Designing a nanobody against Perkinsus H/ACA ribonucleoprotein complex subunit 2

How does a protein hold a surface that mixes flexible, positively charged side chains with nonpolar patches and exposed backbone? Every polar group it buries gives up water and needs a new partner. That is the problem posed by this site, formed from helices and loops of H/ACA ribonucleoprotein complex subunit 2 from Perkinsus. All structures and binding outcomes here are computed rather than measured.

Target sequence: MSDTETPSTTLYVSPIADPLMGGKLNARAMKLVKKAATSKNLRRGVPEVLKAIRKGQKGMVLLAADVYPVDVIAHVPAYCEKKGIPYAYVPSRQALGTACQTKRAASVVLVTEPKEDSTYTKTYEQVHKGVVAINPYL

Starting nanobody sequence: QVQLQESGGGLVQAGGSLRLSCAASGSSVSRYNMTWYRQAPGKQREWVATMTPDGEIFYASSVEGRFTLSRDNAKNTVYLQMNSLKPEDTAVYYCNLRKRGTHYWGQGTQVTVSS

Here is the predicted structure of the unmutated complex.
């Protein structure tokens, strides 16, 4: 019997996962996702995120860097660039899922652009500034 | 016109340190996002660290805790202090200045980390 070695989910990073957030920005991003999920200002999953962007929803996209196979989300960055939507990678789909207030991993989310008095506006602005600063395609 | 000149690359043993410098002319390092990228042979360019004009610094997960980005406004220069270097850090390192959506690149400096 052969044991097929696959990358560990905690060690796997997609070769196209760039920019990949470090701990400071990632922690802010997880806080933001939790706040957005609580206020129902979050879209989760590739079909829902792409549909929202196609229909003109503004916001910021976060992709998990440990999604395998990479084809599952590989087309999302190019679409965001085409539509002018800021995006960046976070290290863990499990952490992203937890921030979404769910037991399941999350591969991609859209945090919708806050309205003026949204409870997550300050956190959104902090993460957005970071995402724009680190992403060369925006 | 904006020009960036990287320096400080070289050959170093694993566990060692190097400090990269990026001297800018034609624009102030304090007014725009300053970023280091790296590219290893046969791999895509990878974001390493960014400093915003107000001095906030972001690091990629792969380098956080080992690399330190800093800025000297009087010399119009940014620095990347690289500690605890690993063979995986071997790459050409590029300095980048982002002005109004336009990216300006230096020529790159080679960092080689031997085991």
């Amino acid at each position: 019997m052969s044991d097929t070695e696959t990358p560990s989910t905690t060690l796997y990073v997609s070769p196209i996962a760039d920019p990949l957030m470090g701990g400071k920005l990632n922690a802010r991003a997880m806080k933001l996702v939790k706040k957005a999920a609580t206020s129902k200002n979050l879209r989760r999953g590739v079909p829902e995120v792409l549909k929202a962007i196609r229909k003109g929803q503004k916001g910021m996209v976060l992709l998990a860097a440990d999604v395998y196979p990479v084809d599952v989300i590989a087309h999302v960055p190019a679409y965001c660039e085409k539509k002018g939507i800021p995006y960046a990678y976070v290290p863990s789909r499990q952490a992203l899922g937890t921030a979404c207030q769910t037991k399941r991993a999350a591969s991609v989310v859209l945090v919708t652009e806050p309205k003026e008095d949204s409870t997550y506006t300050k956190t959104y602005e902090q993460v957005h500034k970071g995402v724009v600063a680190i992403n060369p395609y925006l | 016109q904006v020009q960036l000149q990287e320096s400080g690359g070289g050959l170093v043993q694993a566990g060692g340190s190097l400090r990269l410098s990026c001297a800018a002319s034609g624009s102030s390092v304090s007014r725009y996002n300053m970023t280091w990228y790296r590219q290893a042979p046969g791999k895509q360019r990878e974001w390493v660290a960014t400093m915003t004009p107000d001095g906030e610094i972001f690091y990629a997960s792969s380098v956080e805790g080992r690399f330190t980005l800093s800025r000297d406004n009087a010399k119009n220069t940014v620095y990347l202090q690289m500690n605890s270097l690993k063979p995986e850090d071997t790459a050409v390192y590029y300095c980048n200045l982002r002005k109004r959506g336009t990216h300006y690149w230096g020529q790159g400096t080679q960092v080689t980390v031997s085991s």

Numbering is sequential along each chain and follows no antibody scheme. Each round mutates the parent, meaning the best binder so far, and compares the result with it. CDR1, CDR2 and CDR3 are the nanobody's variable loops.

Round 1. Problem: True or false: with Asn33Asp, the binder no longer binds as well as the parent. Solution: False; it is predicted to bind better. This CDR1 residue rests on target Ala133 before and after, so its own contact does not explain the gain. Binder Thr35 and Tyr37 gain hydrogen bonds to the target backbone, while binder Trp47 loses one. Asp33 is carried forward.

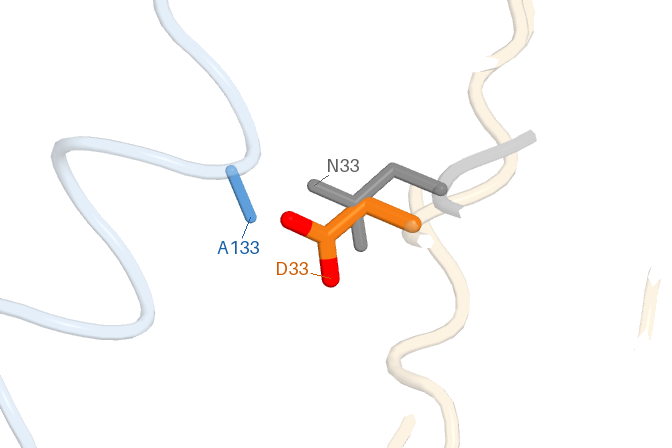
Asn33Asp beside target Ala133, with the old side chain gray, the new one orange and the target blue. Throughout, dashed lines are the polar contacts of just the one model drawn; the description keeps to bonds found in a majority of the models.

Round 2. Problem: Would Thr52Leu likely compromise the binder's hold? Solution: Unlikely; the predicted hold tightens greatly. Both CDR2 side chains lie against target Lys129, but leucine probably suits the lysine's hydrocarbon stem better. Backbone hydrogen bonds also form from binder Trp47 and Tyr59 to target Asp18 and Gly22, respectively. Leu52 is kept.

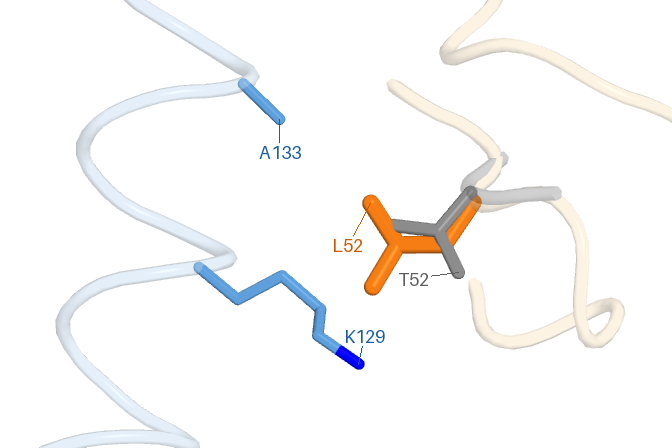
Thr52Leu with target Lys129 and Ala133.

Round 3. Problem: Does Gly101Ile represent an improvement in binding? Solution: No, a predicted regression. Like glycine, isoleucine at this CDR3 position only grazes target Leu138, so its bulk adds little contact. Elsewhere, binder Tyr59 and Ser61 lose their backbone hydrogen bonds with target Gly22 and Leu20. The parent stays.

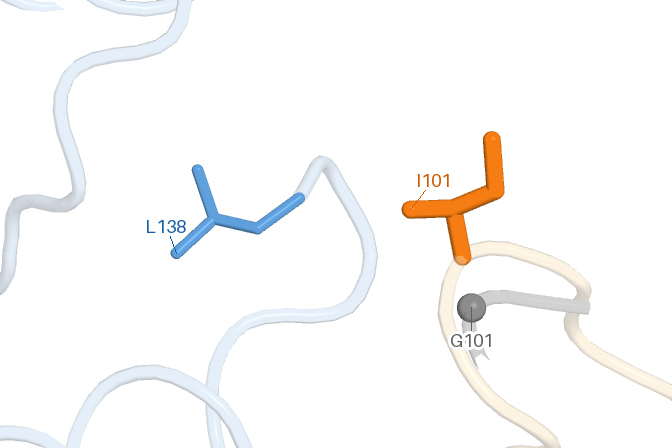
Gly101Ile with target Leu138.

Round 4. Problem: Would Phe58Val hurt the binder's grip? Solution: Yes, it is expected to weaken binding severely. In the parent, this CDR2 ring lies across target Lys24, Leu25 and Gly130, bridging two helices. The variant cannot be placed reliably on the target, plausibly because valine is too short to span them. Phe58 stays.

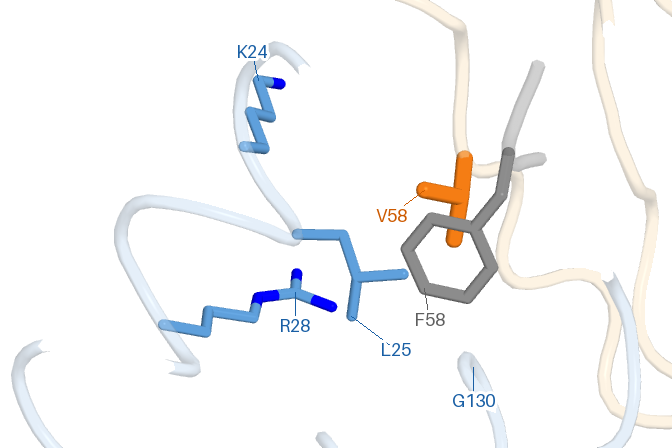
Phe58Val with target Lys24, Leu25, Arg28 and Gly130.

Round 5. Problem: After Glu56Leu, does the binder bind more or less avidly? Solution: Far less avidly, the prediction suggests. The CDR2 glutamate forms salt bridges with target Lys24 and Arg28. Leucine leans on Arg28 but cannot pair with either charge, which probably accounts for much of the loss. The mutation is dropped.

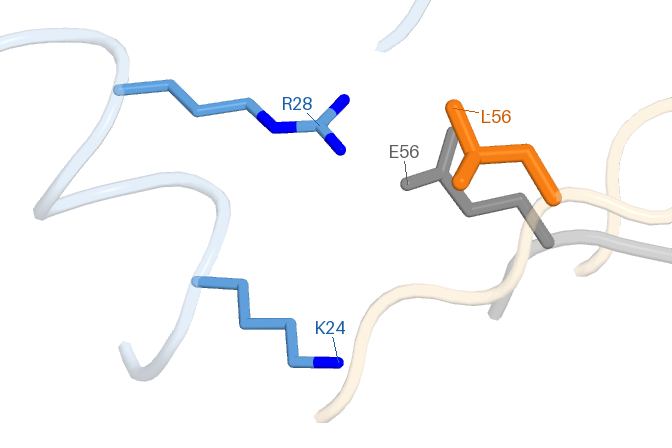
Glu56Leu with target Lys24 and Arg28.

Round 6. Problem: What would you expect Gly101Asp to do to binding strength, if anything? Solution: It is predicted to weaken it. Glycine's glancing touch on target Leu138 gives way to no lasting contact, and binder Arg98 stops packing against that leucine. Since both a nonpolar and an acidic replacement fare worse, CDR3 may need glycine's backbone freedom here. Gly101 stays.

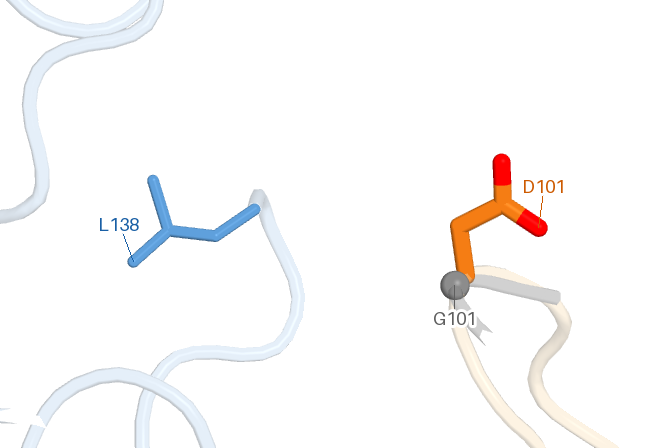
Gly101Asp with target Leu138.

Round 7. Problem: True or false: with Thr50Ile + Leu52Tyr + Phe58Tyr + His103Asn, the binder no longer binds as well as the parent. Solution: True; predicted binding is much poorer. In the parent, the three CDR2 residues cover target Ala133, Lys129 and the patch around Leu25, while binder His103 hydrogen bonds to the backbone of target Pro136. No dependable complex emerges for the variant, and no single mutation can be blamed. None is kept.

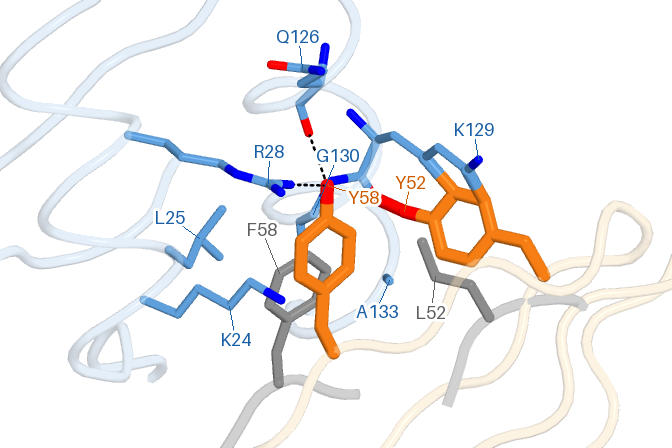
Phe58Tyr and Leu52Tyr with target residues including Lys24, Arg28, Lys129 and Ala133.

Round 8. Problem: Would Ile57Trp + Phe58Tyr + Tyr59Gln + Arg100Gly likely compromise the hold? Solution: Unlikely; the modelled hold tightens. Binder positions 57 and 59 keep their hydrogen bonds to target Lys24 and Gly22, made through backbone atoms that the new residues also supply. Binder Tyr58 retains the ring's packing and adds a hydrogen bond to target Arg28. In CDR3, Gly100 brushes target Leu138 where arginine had no stable contact, and elsewhere binder Thr50 now reaches target Ile134. This round alone cannot divide the credit, and all four mutations are carried forward.

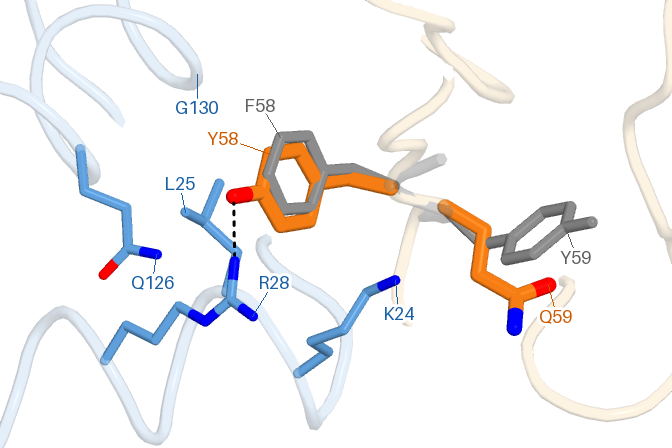
Phe58Tyr and Tyr59Gln with target Lys24, Leu25, Arg28, Gln126 and Gly130.

Round 9. Problem: Does Thr50Asn + Arg98Lys + Gly100Arg + Gly101Leu improve binding? Solution: No, it is a large predicted regression. The parent's Thr50 sits on target Ala133 and Ile134, its Arg98 hydrogen bonds to the backbone of target Leu138, and both glycines skim that leucine. The variant's placement is too uncertain to show which change matters. The parent stays.

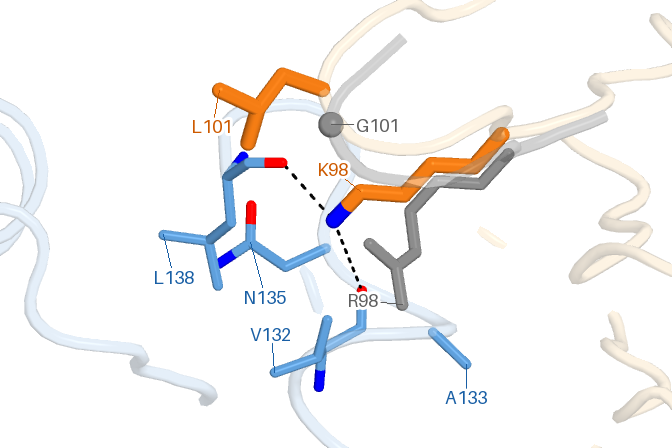
Arg98Lys and Gly101Leu with target Val132, Ala133, Asn135 and Leu138.

Round 10. Problem: Would Tyr58Phe hurt the binder's grip? Solution: Yes, the computed grip weakens sharply. The ring still meets target Lys24 and Leu25, but loses the hydrogen bond to Arg28 and the contact with Gly130. Binder Arg98 also loses its bond to target Leu138. This reversal isolates one mutation from round 8 and suggests that the hydroxyl matters greatly in this parent. Tyr58 stays.

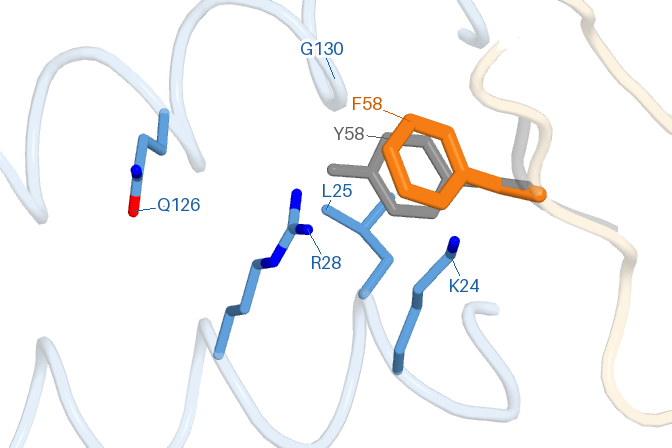
Tyr58Phe with target Lys24, Leu25, Arg28, Gln126 and Gly130.

Round 11. Problem: After Leu52Phe, does the binder bind more or less avidly? Solution: Much less avidly, as modelled. The ring keeps the contact with target Lys129 and adds Gly130 and Ala133, and binder Asp54 and Glu56 gain salt bridges to that lysine. However, binder Trp47 loses its contacts with target Asp18, Pro19 and Leu20. The larger side chain may tilt the binder, gaining at one edge at the expense of another. Leu52 stays.

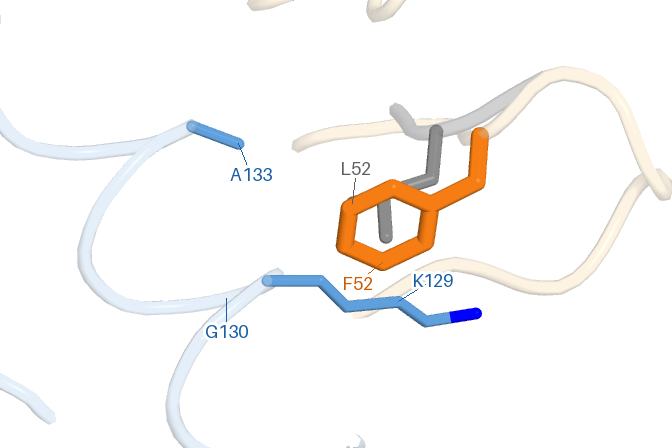
Leu52Phe with target Lys129, Gly130 and Ala133.

Round 12. Problem: What, if anything, would you expect Tyr58Leu to do to binding? Solution: Weaken it, according to the prediction. Leucine still touches target Lys24 and Leu25 but gives up Gly130 and the hydrogen bond to Arg28. Binder Trp47 trades target Asp18, Pro19 and Leu20 for Met21. The loss is smaller than with phenylalanine, so an aromatic ring alone does not seem to explain tyrosine's advantage. The parent stays.

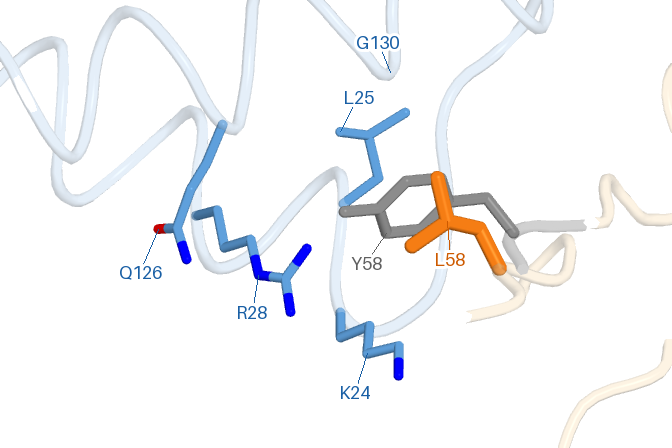
Tyr58Leu with target Lys24, Leu25, Arg28, Gln126 and Gly130.

Round 13. Problem: True or false: with Asp33Glu + Thr35Val + Leu52Ile + Tyr58Arg, the binder no longer binds as well as the parent. Solution: True; it is predicted to bind far less well. The parent's Asp33 and, faintly, Thr35 touch target Ala133, its Leu52 meets target Lys129, and its Tyr58 bonds to target Arg28. The variant has no trustworthy bound arrangement. Arginine near target Lys24 and Arg28 could be repelled, but the four effects cannot be separated. All are dropped.

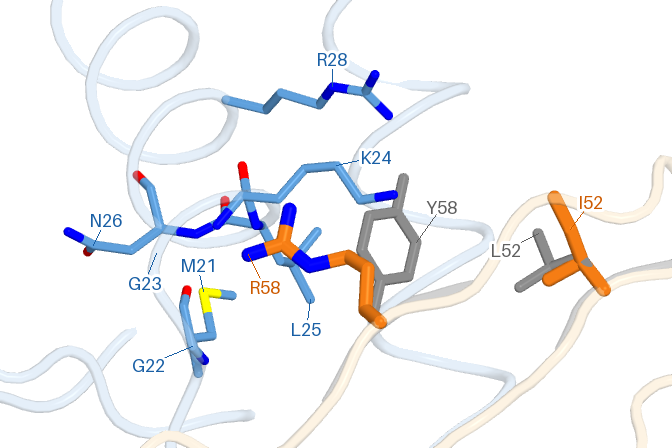
Tyr58Arg and Leu52Ile, laid onto the parent's pose, with target residues including Lys24, Leu25 and Arg28.

Round 14. Problem: Would Leu52Thr likely compromise the hold? Solution: Yes, the predicted hold loosens. Where leucine presses against target Lys129, threonine only skims it and Ala133. Binder Asp54 and Glu56 gain salt bridges to that lysine, yet binder Trp57 and Tyr58 lose contacts with target Lys24. Together with rounds 2 and 11, this suggests that a medium-sized nonpolar side chain fits best. Leu52 stays.

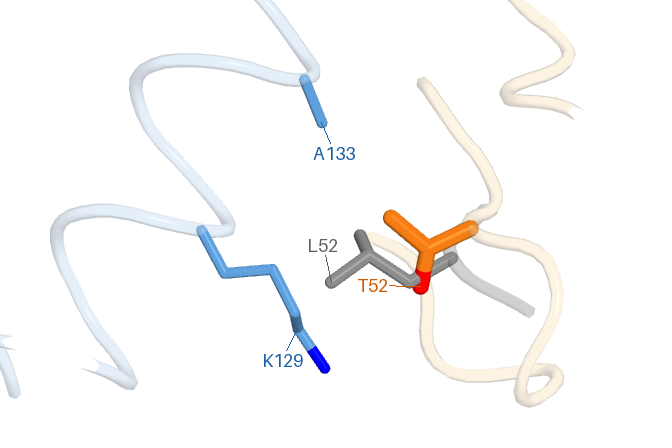
Leu52Thr with target Lys129 and Ala133.

Round 15. Problem: Does Asp33Glu represent an improvement in binding? Solution: No, a large computed regression. Both acids rest on target Ala133, but binder Thr50, Trp57 and Glu64 lose contacts with target Ile134, Lys24 and Gly22, respectively, despite some gains elsewhere. The charge is unchanged, so the extra length may disturb how the binder sits. Asp33 stays.

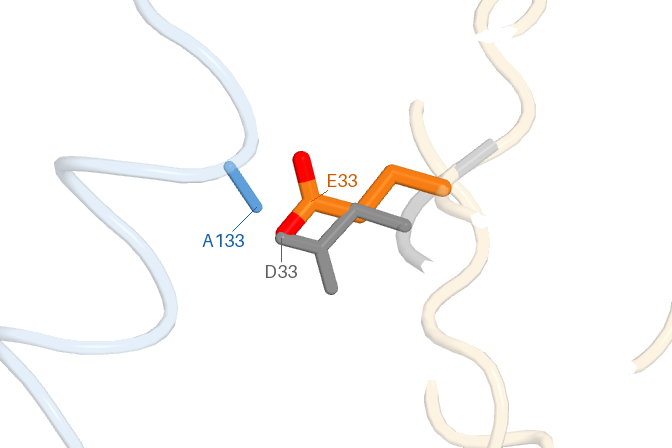
Asp33Glu with target Ala133.

Round 16. Problem: Would Leu52Glu + Gln59Tyr + Arg98Val + His103Phe hurt the binder's grip? Solution: Yes, predicted binding falls steeply. In the parent, Arg98 and His103 hydrogen bond to the backbone of the target's tail, Leu52 meets target Lys129, and Gln59 pairs with the backbone of target Gly22. Valine and phenylalanine side chains cannot make those bonds to the tail, but with four changes and no reliable structure, the cause remains open. The parent stays.

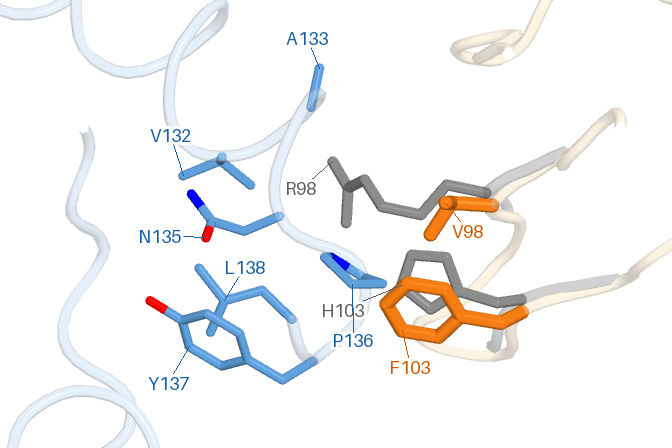
His103Phe and Arg98Val, laid onto the parent's pose, with target residues including Asn135, Pro136 and Leu138.

Round 17. Problem: After Glu56Asp, does the binder bind more or less avidly? Solution: Apparently neither; predicted binding is about the same. The shorter acid keeps the salt bridges to target Lys24 and Arg28. Set beside round 5, this suggests that charge matters more than length here. The parent keeps Glu56.

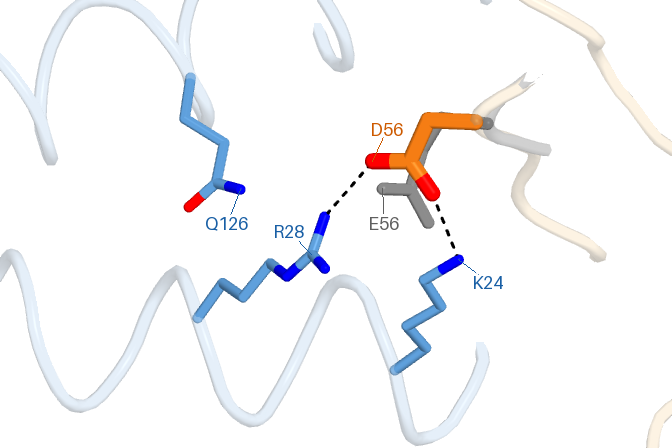
Glu56Asp with target Lys24, Arg28 and Gln126.

The best design is the one from round 8, carrying Asn33Asp + Thr52Leu + Ile57Trp + Phe58Tyr + Tyr59Gln + Arg100Gly. It is predicted to bind far better than the starting nanobody, and its interface is modelled with confidence.

Final sequence: QVQLQESGGGLVQAGGSLRLSCAASGSSVSRYDMTWYRQAPGKQREWVATMLPDGEWYQASSVEGRFTLSRDNAKNTVYLQMNSLKPEDTAVYYCNLRKGGTHYWGQGTQVTVSS

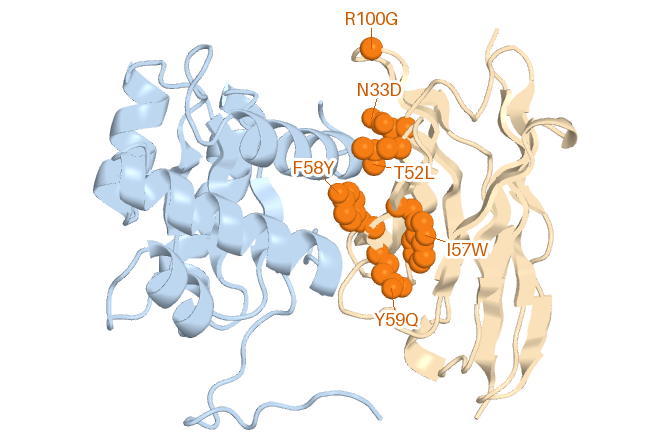
The whole final complex, with the target pale blue, the binder pale orange and the side chains that differ from the start as orange spheres.

What does this target want from a binder? In CDR2, the predictions favor leucine at 52 against target Lys129, an acid at 56 facing target Lys24 and Arg28, and tyrosine at 58 to span the helices and hydrogen bond to target Arg28. Binder positions 57 and 59 bond through their backbones and appear more permissive. In CDR1, aspartate at 33 is preferred over asparagine and glutamate.

The favored design also holds the target's loops. Framework Trp47, Ser61 and Glu64 engage the target stretch from Asp18 to Gly23, while binder Tyr37 and Trp105 meet target Pro136. Binder Thr50 covers target Ala133 and Ile134, and binder Arg98 and His103 offer hydrogen bonds to the tail's backbone. None of these is mutated alone, so the case for them rests mainly on modelled contacts.

The predictions argue against removing the charge at binder position 56, replacing the tyrosine at 58, lengthening the acid at 33, putting threonine or phenylalanine at 52, or giving up the glycine at 101. They also favor judging the interface as a whole, since new contacts around target Lys129 can come with costlier losses elsewhere.